The starting design is a small helical binder set against the helices of tubulin-specific chaperone A from leotiomyceta. Every structure and every effect on binding described here comes from prediction, and none from a laboratory test.

Target sequence: MPSPSPLVIATGAVNRLLKEEASYHKELLAQEAEAKAQEEKIKSGQDDEDGNATYILKQHKMVVEQTRAVFKPLRDRINQAVEKLEDLVASEEKTGNASAEELANAKAALEKAKTEEI

Starting binder sequence: SKEVIIKLIKEVLEQIIKAKSKEEFDKLIEILEVLFEYHEIPGYSPRQAEFIKSAYKDPDFEQYIRDLL

The loop after the binder's second helix wraps around target Gln66, which forms hydrogen bonds with the His39 side chain and the backbone at Tyr38, Ile41 and Tyr44. Binder His39 and Glu40 also rest on target Val63 and Met62, respectively. Binder Ser45, Arg47 and Phe51 gather around target Tyr24, with Arg47 hydrogen bonding to Ser23 and Phe51 covering Glu20 and Ser23. Further along, binder Asp58 and Asp60 form salt bridges with target Arg16, while Pro59 and Asp60 lie against target Ile9. In the fourth helix, Tyr64 meets target Arg16 and Glu20, and Asp67 leans on target Arg77. All substitutions below are in the binder, and each round builds on the running best, initially this design.

Round 1 combines p.His39Tyr, p.Glu40Tyr, p.Arg47Met and p.Phe51His, and is predicted to destabilize the complex severely. The variant cannot be placed reliably, so its contacts are unknown. Two large rings enter the loop beside target Met62 and Val63, while a smaller, more polar ring replaces the phenylalanine on target Tyr24. Either change could spoil the fit, and the starting design stays.

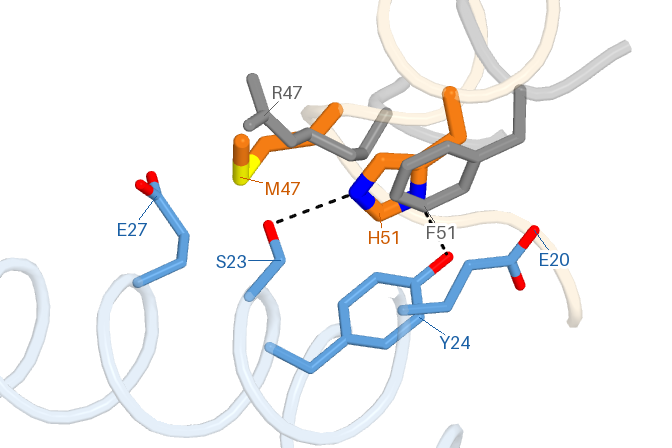
Binder p.Phe51His and p.Arg47Met near target Glu20, Ser23, Tyr24 and Glu27, with old side chains gray, new ones orange and target residues blue. Throughout, dashed lines are the polar contacts of just the one model drawn; only those that persist from model to model count as bonds in the text.

Round 2 makes p.Glu37Lys and p.Arg47Leu, and predicted affinity is higher. At the start of the third helix, Arg47 hydrogen bonds to target Ser23 and lies on Tyr24; leucine gives up that bond but packs against both Tyr24 and Glu27. A compact, nonpolar side chain plausibly suits the aromatic ring and the glutamate's carbon stem. Position 37 has no lasting target contact either way, though its charge reversal could still contribute. Both substitutions enter the running best.

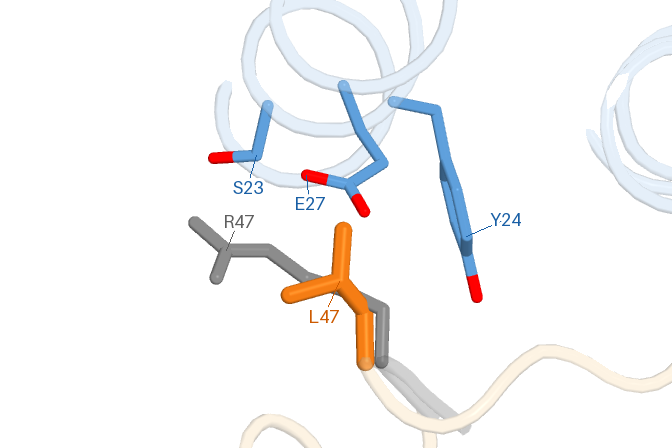
Binder p.Arg47Leu beside target Ser23, Tyr24 and Glu27.

In round 3, p.Tyr44Leu, p.Leu47Asn and p.Asp60Arg are predicted to impair binding greatly. No dependable arrangement emerges. Asp60 pairs with target Arg16 in the running best, so an arginine here would presumably trade attraction for repulsion. Asparagine also makes position 47 polar, and losing the Tyr44 ring may reshape the loop at target Gln66. The set is dropped.

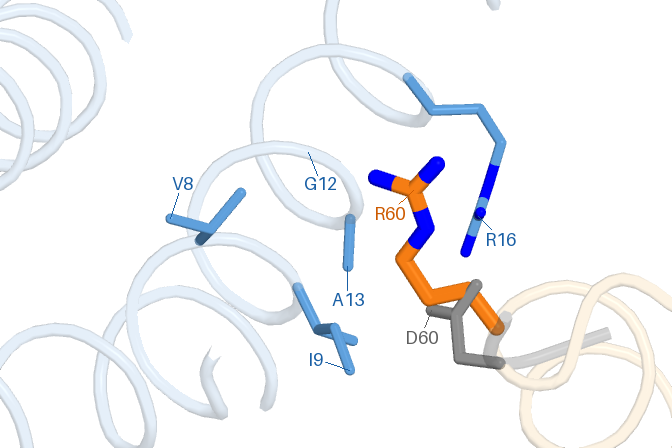
Binder p.Asp60Arg, overlaid on the earlier design's pose, near target Ile9, Ala13 and Arg16.

Round 4 tries p.Tyr44Thr, p.Ser45Tyr, p.Leu47Thr and p.Gln48Tyr. Predicted affinity is far lower, and the binder's position becomes uncertain. Ser45 and Leu47 sit against target Tyr24, which Gln48 only grazes. Adding two bulky rings while shortening residue 47 may crowd one side of this patch and leave the other uncovered. None of the four is kept.

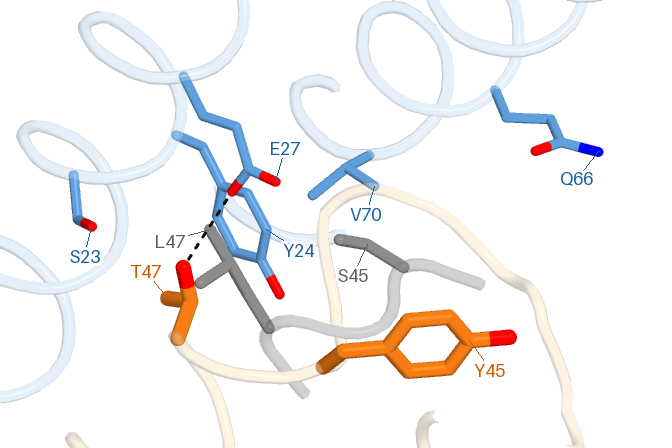
Binder p.Leu47Thr and p.Ser45Tyr among target Ser23, Tyr24, Glu27, Gln66 and Val70.

With p.Phe36Tyr, p.Ile41Leu, p.Phe51Asn and p.Asp58Glu, round 5 is predicted to destabilize the complex strongly. Asn51 still touches target Glu20 and hydrogen bonds to Tyr24, as does the Gln48 backbone, but the phenylalanine's broad packing is gone. Glu58 loses the salt bridge to target Arg16, and binder Tyr64 leaves that arginine too. Leu41 loses the backbone bond to target Gln66, while residue 36 remains marginal. The new hydrogen bonds apparently cannot repay these losses, and the running best stands.

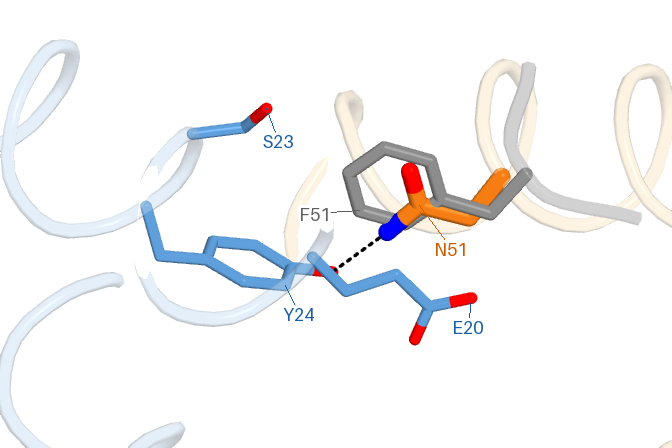
Binder p.Phe51Asn facing target Glu20, Ser23 and Tyr24.

Round 6 brings p.Glu40Ser, p.Pro42Arg and p.Asp67Phe, for a much lower predicted affinity. Phe67 adds packing on target Leu17 while keeping Arg77, and binder Ala55 and Asp58 settle against target Arg16. However, Ser40 no longer reaches target Met62, Arg42 loses the proline's slight contacts, binder Gly43 loses its backbone bond with target Gln66, and Pro59 leaves target Ile9. A loosened loop may outweigh the added hydrophobic contact, and the variant is set aside.

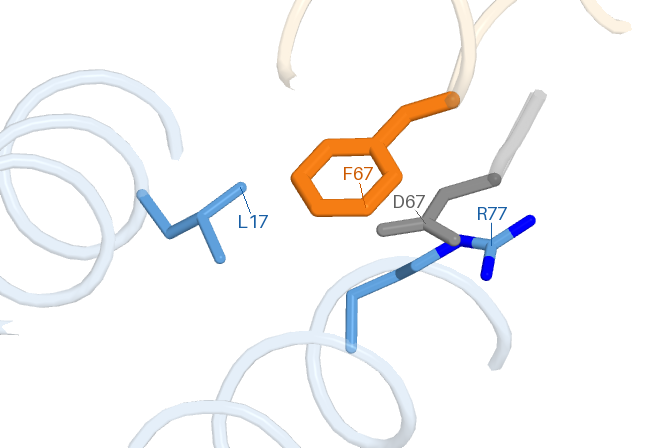
Binder p.Asp67Phe next to target Leu17 and Arg77.

The substitutions of round 7, p.Tyr44Leu, p.Asp60Asn and p.Asp67Arg, are predicted to impair binding severely. The model finds no trustworthy placement. Asparagine keeps the shape of Asp60 but not the charge that pairs with target Arg16, and Arg67 would bring a positive charge toward target Arg77. Poorer charge matching is a reasonable explanation, although Tyr44 is replaced as well. Nothing carries forward.

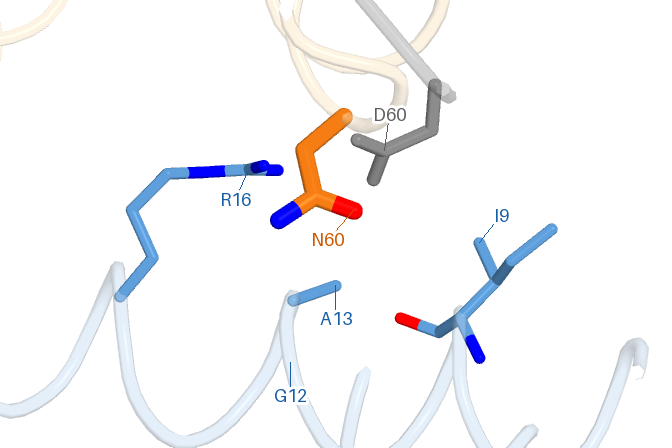
Binder p.Asp60Asn, superposed on the earlier design's pose, near target Ile9, Ala13 and Arg16.

Round 8 applies p.His39Ser, p.Pro42His, p.Phe51Arg and p.Pro59Tyr, and predicted affinity falls steeply. The way the chains meet is unresolved. His39 has no stable target contact in the running best and Pro42 very little, but Phe51 covers the patch around target Tyr24 and Pro59 fits against target Pro4 and Ile9. Losing the flat nonpolar ring, or two loop-stiffening prolines, could account for the drop. The set is discarded.

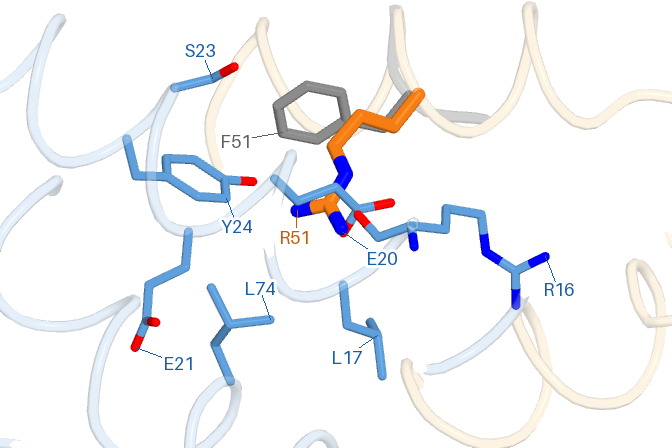
Binder p.Phe51Arg, laid onto the earlier design's pose, near target Arg16, Glu20, Ser23 and Tyr24.

Round 9 introduces p.Val12Thr, p.Ile41Val, p.Ser45Thr and p.Ser54Glu, which together are predicted to stabilize the complex. Where Ser45 touches target Tyr24, threonine, with its extra methyl group, packs on Gln66 and Thr67. Val41 preserves the backbone bond to target Gln66. Binder His39 now rests on target Met62 and hydrogen bonds to Gln66, and Leu47 extends to target Ser23. Glu54 only brushes target Lys19, and residue 12 stays off the interface. A snugger loop seems the likeliest reason, though no single substitution is isolated. This becomes the running best.

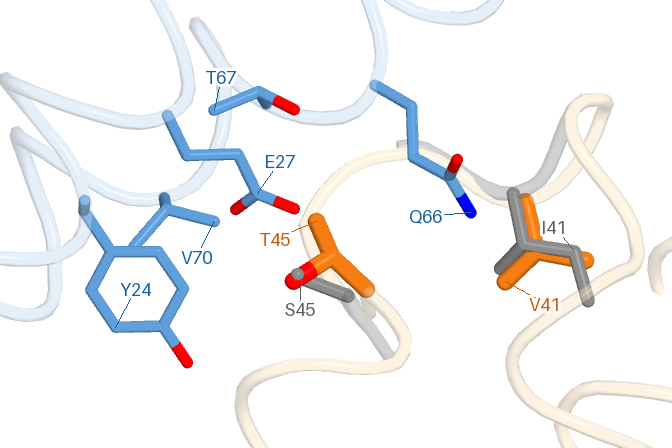
Binder p.Ser45Thr and p.Ile41Val with target Tyr24, Gln66, Thr67 and Val70.

Round 10 pairs p.His39Tyr with p.Pro59Met and is predicted to impair binding heavily. The variant has no well-defined position on the target. His39 lies on target Met62 and Val63 while bonding to Gln66, a geometry that the longer tyrosine may not reproduce. Methionine replaces a rigid ring at target Pro4 and Ile9 with a flexible chain. Neither is retained.

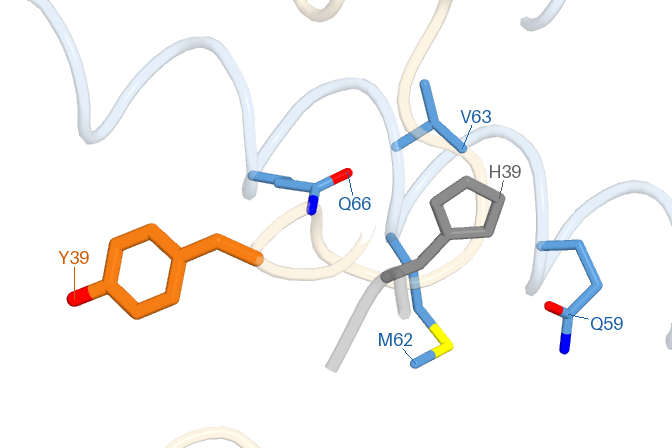
Binder p.His39Tyr, overlaid on the earlier design's pose, beside target Met62, Val63 and Gln66.

For round 11, p.Thr45Ser, p.Phe51Lys, p.Glu54Arg and p.Asp60Arg give a far lower predicted affinity. Again there is no reliable pose. Three positive side chains arrive along a surface bearing target Arg16 and Lys19, at the expense of the Asp60 salt bridge and the Phe51 ring. Repulsion and lost packing are both plausible, and the running best is unchanged.

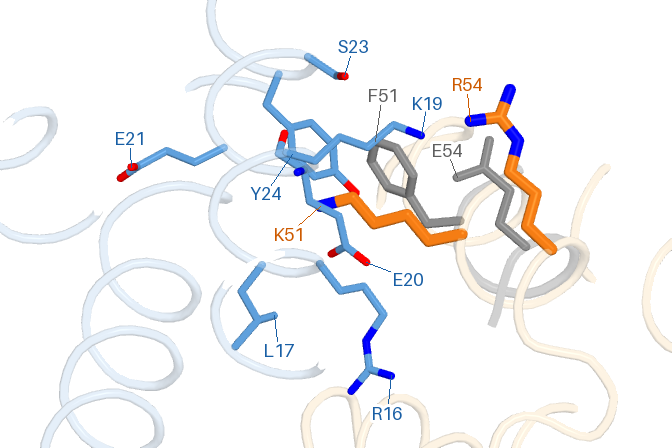
Binder p.Phe51Lys and p.Glu54Arg, superposed on the earlier design's pose, near target Arg16, Lys19, Glu20 and Tyr24.

Round 12 makes p.Phe36Pro, p.Glu40Pro and p.Arg66Lys, and is predicted to improve binding. Pro36 keeps the backbone hydrogen bond that Phe36 makes to target Gln66. Pro40 packs on both target Met62 and Gln66, where the glutamate reaches only Met62, and binder Thr45 gains target Tyr24. In exchange, the Tyr38 backbone bond and the packing of His39 disappear. Binder residue 66 makes no persistent contact before or after. Prolines restrict the backbone and may hold the loop in a suitable shape. All three join the running best.

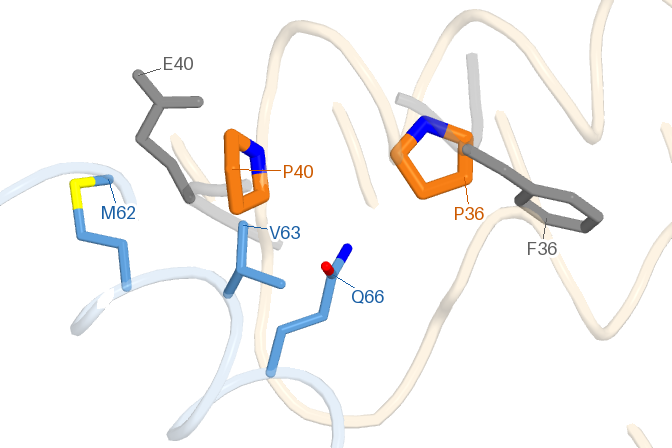
Binder p.Glu40Pro and p.Phe36Pro by target Met62, Val63 and Gln66.

In round 13, p.Thr12Val, p.Leu47Arg and p.Gln48Lys are predicted to destabilize the complex. Arg47 keeps contact with target Tyr24 and forms a salt bridge with Glu27, but loses the leucine's packing on Ser23. Binder Glu54 also gains a salt bridge, with target Lys19, while residues 12 and 48 contribute little contact either way. Exposed ion pairs compete with water and may be worth less here than close nonpolar packing, in keeping with round 2. Leucine stays.

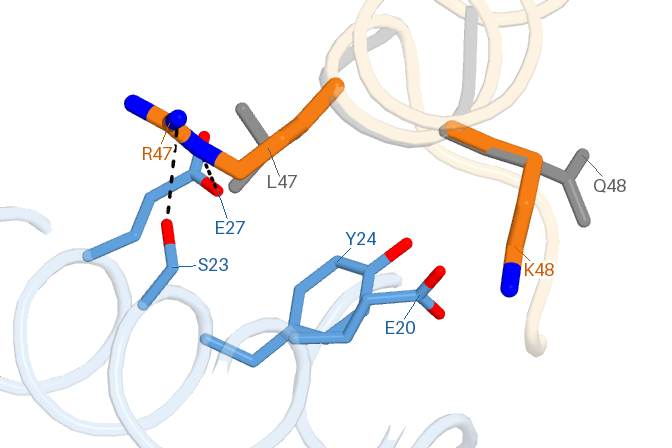
Binder p.Leu47Arg and p.Gln48Lys near target Glu20, Ser23, Tyr24 and Glu27.

Round 14 combines p.Pro40Phe, p.Leu47Arg, p.Asp58Glu and p.Pro59Val, and predicted affinity is drastically lower. The binder cannot be located with confidence. Every replaced residue touches the target: Pro40 at Met62, Leu47 at Tyr24, Asp58 at Arg16 and Pro59 at Ile9. With the whole interface disturbed, no one cause can be singled out, and the variant is dropped.

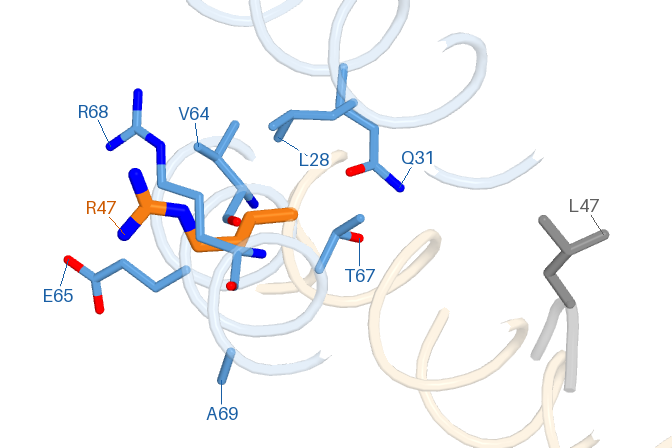
Binder p.Leu47Arg, laid onto the earlier design's pose, with target Leu28, Gln31, Val64, Thr67 and Arg68.

Round 15 tests p.Pro40Lys, p.Val41Leu, p.Gln48Tyr and p.Asp67Glu, which are predicted to impair binding greatly. Lys40 packs on target Met62 and Val63 instead of Met62 and Gln66. Leu41 forms a backbone bond to target Gln66, Glu67 turns a glancing contact with target Arg77 into a salt bridge, and residue 48 remains peripheral. These contacts do not explain the result, though losing the proline's rigidity might contribute. The running best holds.

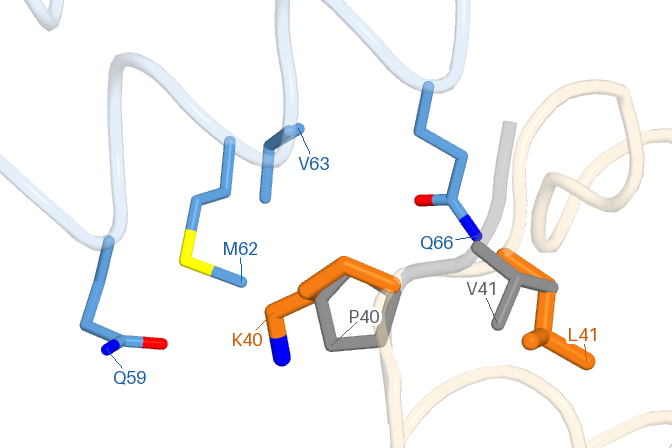
Binder p.Pro40Lys and p.Val41Leu beside target Gln59, Met62, Val63 and Gln66.

Round 16, with p.Val41Glu, p.Gln48Arg and p.Asp58Glu, is predicted to destabilize the complex markedly. The binder shifts: Arg48 lies on target Tyr24 and pairs with Glu27, and Pro46 meets target Val70. Meanwhile Glu41 has no lasting contact, Pro36 loses its bond to target Gln66, and Pro40 leaves both Met62 and Gln66. As in round 5, Glu58 fails to keep the salt bridge to target Arg16, suggesting that side-chain length matters alongside charge. These substitutions are not kept.

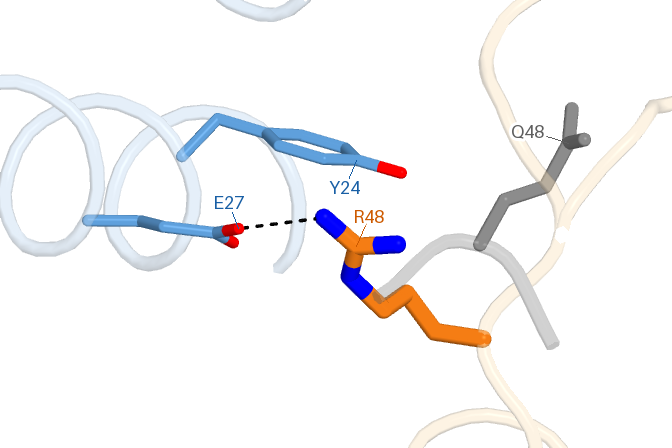
Binder p.Gln48Arg facing target Tyr24 and Glu27.

Round 17 brings p.Thr45Asn, p.Leu47Asp and p.Leu68Trp. Predicted affinity is much lower, with no settled binding mode. Thr45 packs between target Tyr24 and Gln66 and hydrogen bonds to the tyrosine, a fit asparagine may not match. Asp47 would put a negative charge beside target Glu27, and tryptophan adds bulk where Leu68 scarcely reaches target Arg77. The running best remains.

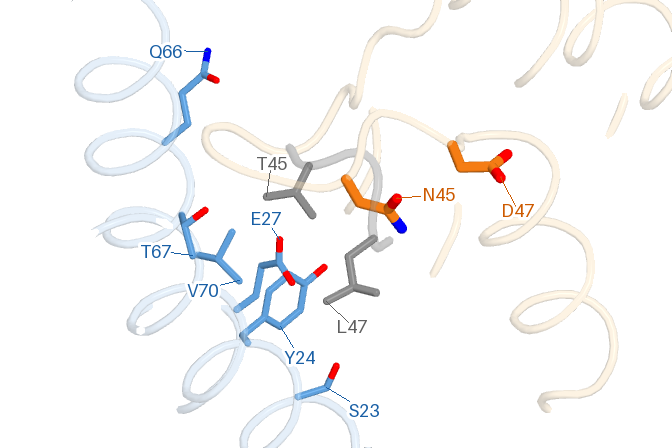
Binder p.Thr45Asn and p.Leu47Asp among target Ser23, Tyr24, Glu27 and Gln66.

In round 18, p.Pro36Ile, p.Tyr44His, p.Leu47Met and p.Gln48Glu are predicted to impair binding. Met47 reproduces the leucine's contacts, His44 keeps the backbone bond to target Gln66, Glu48 stays marginal, and binder Thr45 gains target Thr67. However, Ile36 loses the backbone bond to target Gln66, and Pro40 comes away from target Met62. The cost therefore seems to lie around the start of the loop, and the variant is set aside.

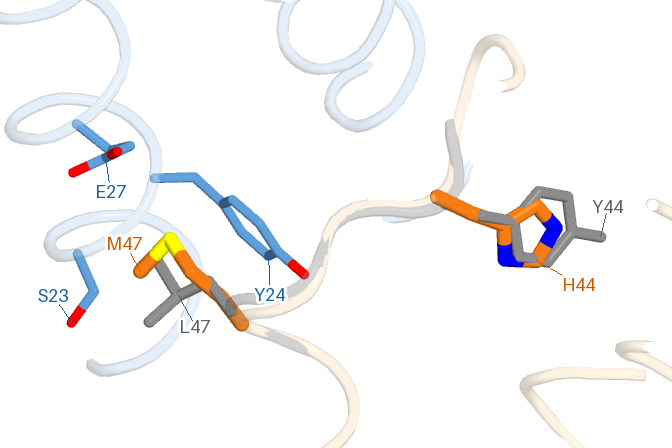
Binder p.Leu47Met and p.Tyr44His, with target Ser23, Tyr24 and Glu27.

The overall best is the design from round 12. It has a confidently modelled interface and a far higher predicted affinity than the start, and carries p.Val12Thr, p.Phe36Pro, p.Glu37Lys, p.Glu40Pro, p.Ile41Val, p.Ser45Thr, p.Arg47Leu, p.Ser54Glu and p.Arg66Lys.

Final binder sequence: SKEVIIKLIKETLEQIIKAKSKEEFDKLIEILEVLPKYHPVPGYTPLQAEFIKEAYKDPDFEQYIKDLL

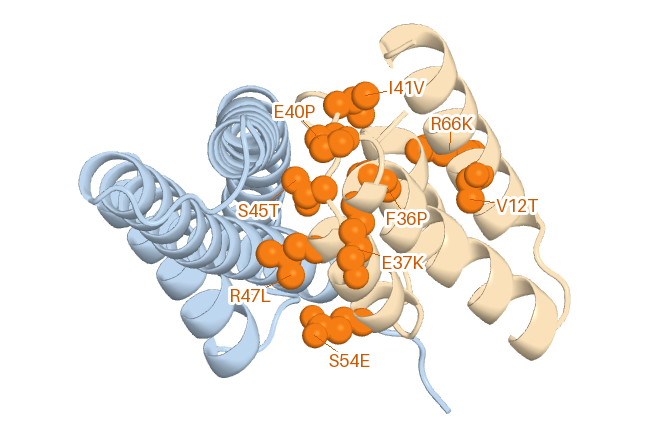
The whole final complex, with the target pale blue, the binder pale orange and side chains that differ from the start as orange spheres.

The predictions favor a binder that holds three neighboring patches, with the caution that every substitution was assessed alongside others. At target Gln66, they favor a firm loop offering backbone hydrogen bonds from binder Pro36, Gly43 and Tyr44, with Pro40 resting on target Met62. Around target Tyr24, they favor a small threonine at binder position 45, a nonpolar leucine at 47 and a phenylalanine at 51. At target Arg16, they favor short acidic side chains at binder positions 58 and 60, supported by Pro59 on target Pro4 and Ile9 and by Tyr64, which also hydrogen bonds to target Glu20.

The predictions disfavor designs with polar or charged residues at binder positions 47 and 51, a longer acid at 58, a neutral or positive residue at 60, or replacements for the loop prolines. Extra salt bridges at the rim, to target Lys19, Glu27 or Arg77, are not predicted to make up for disturbing these central positions.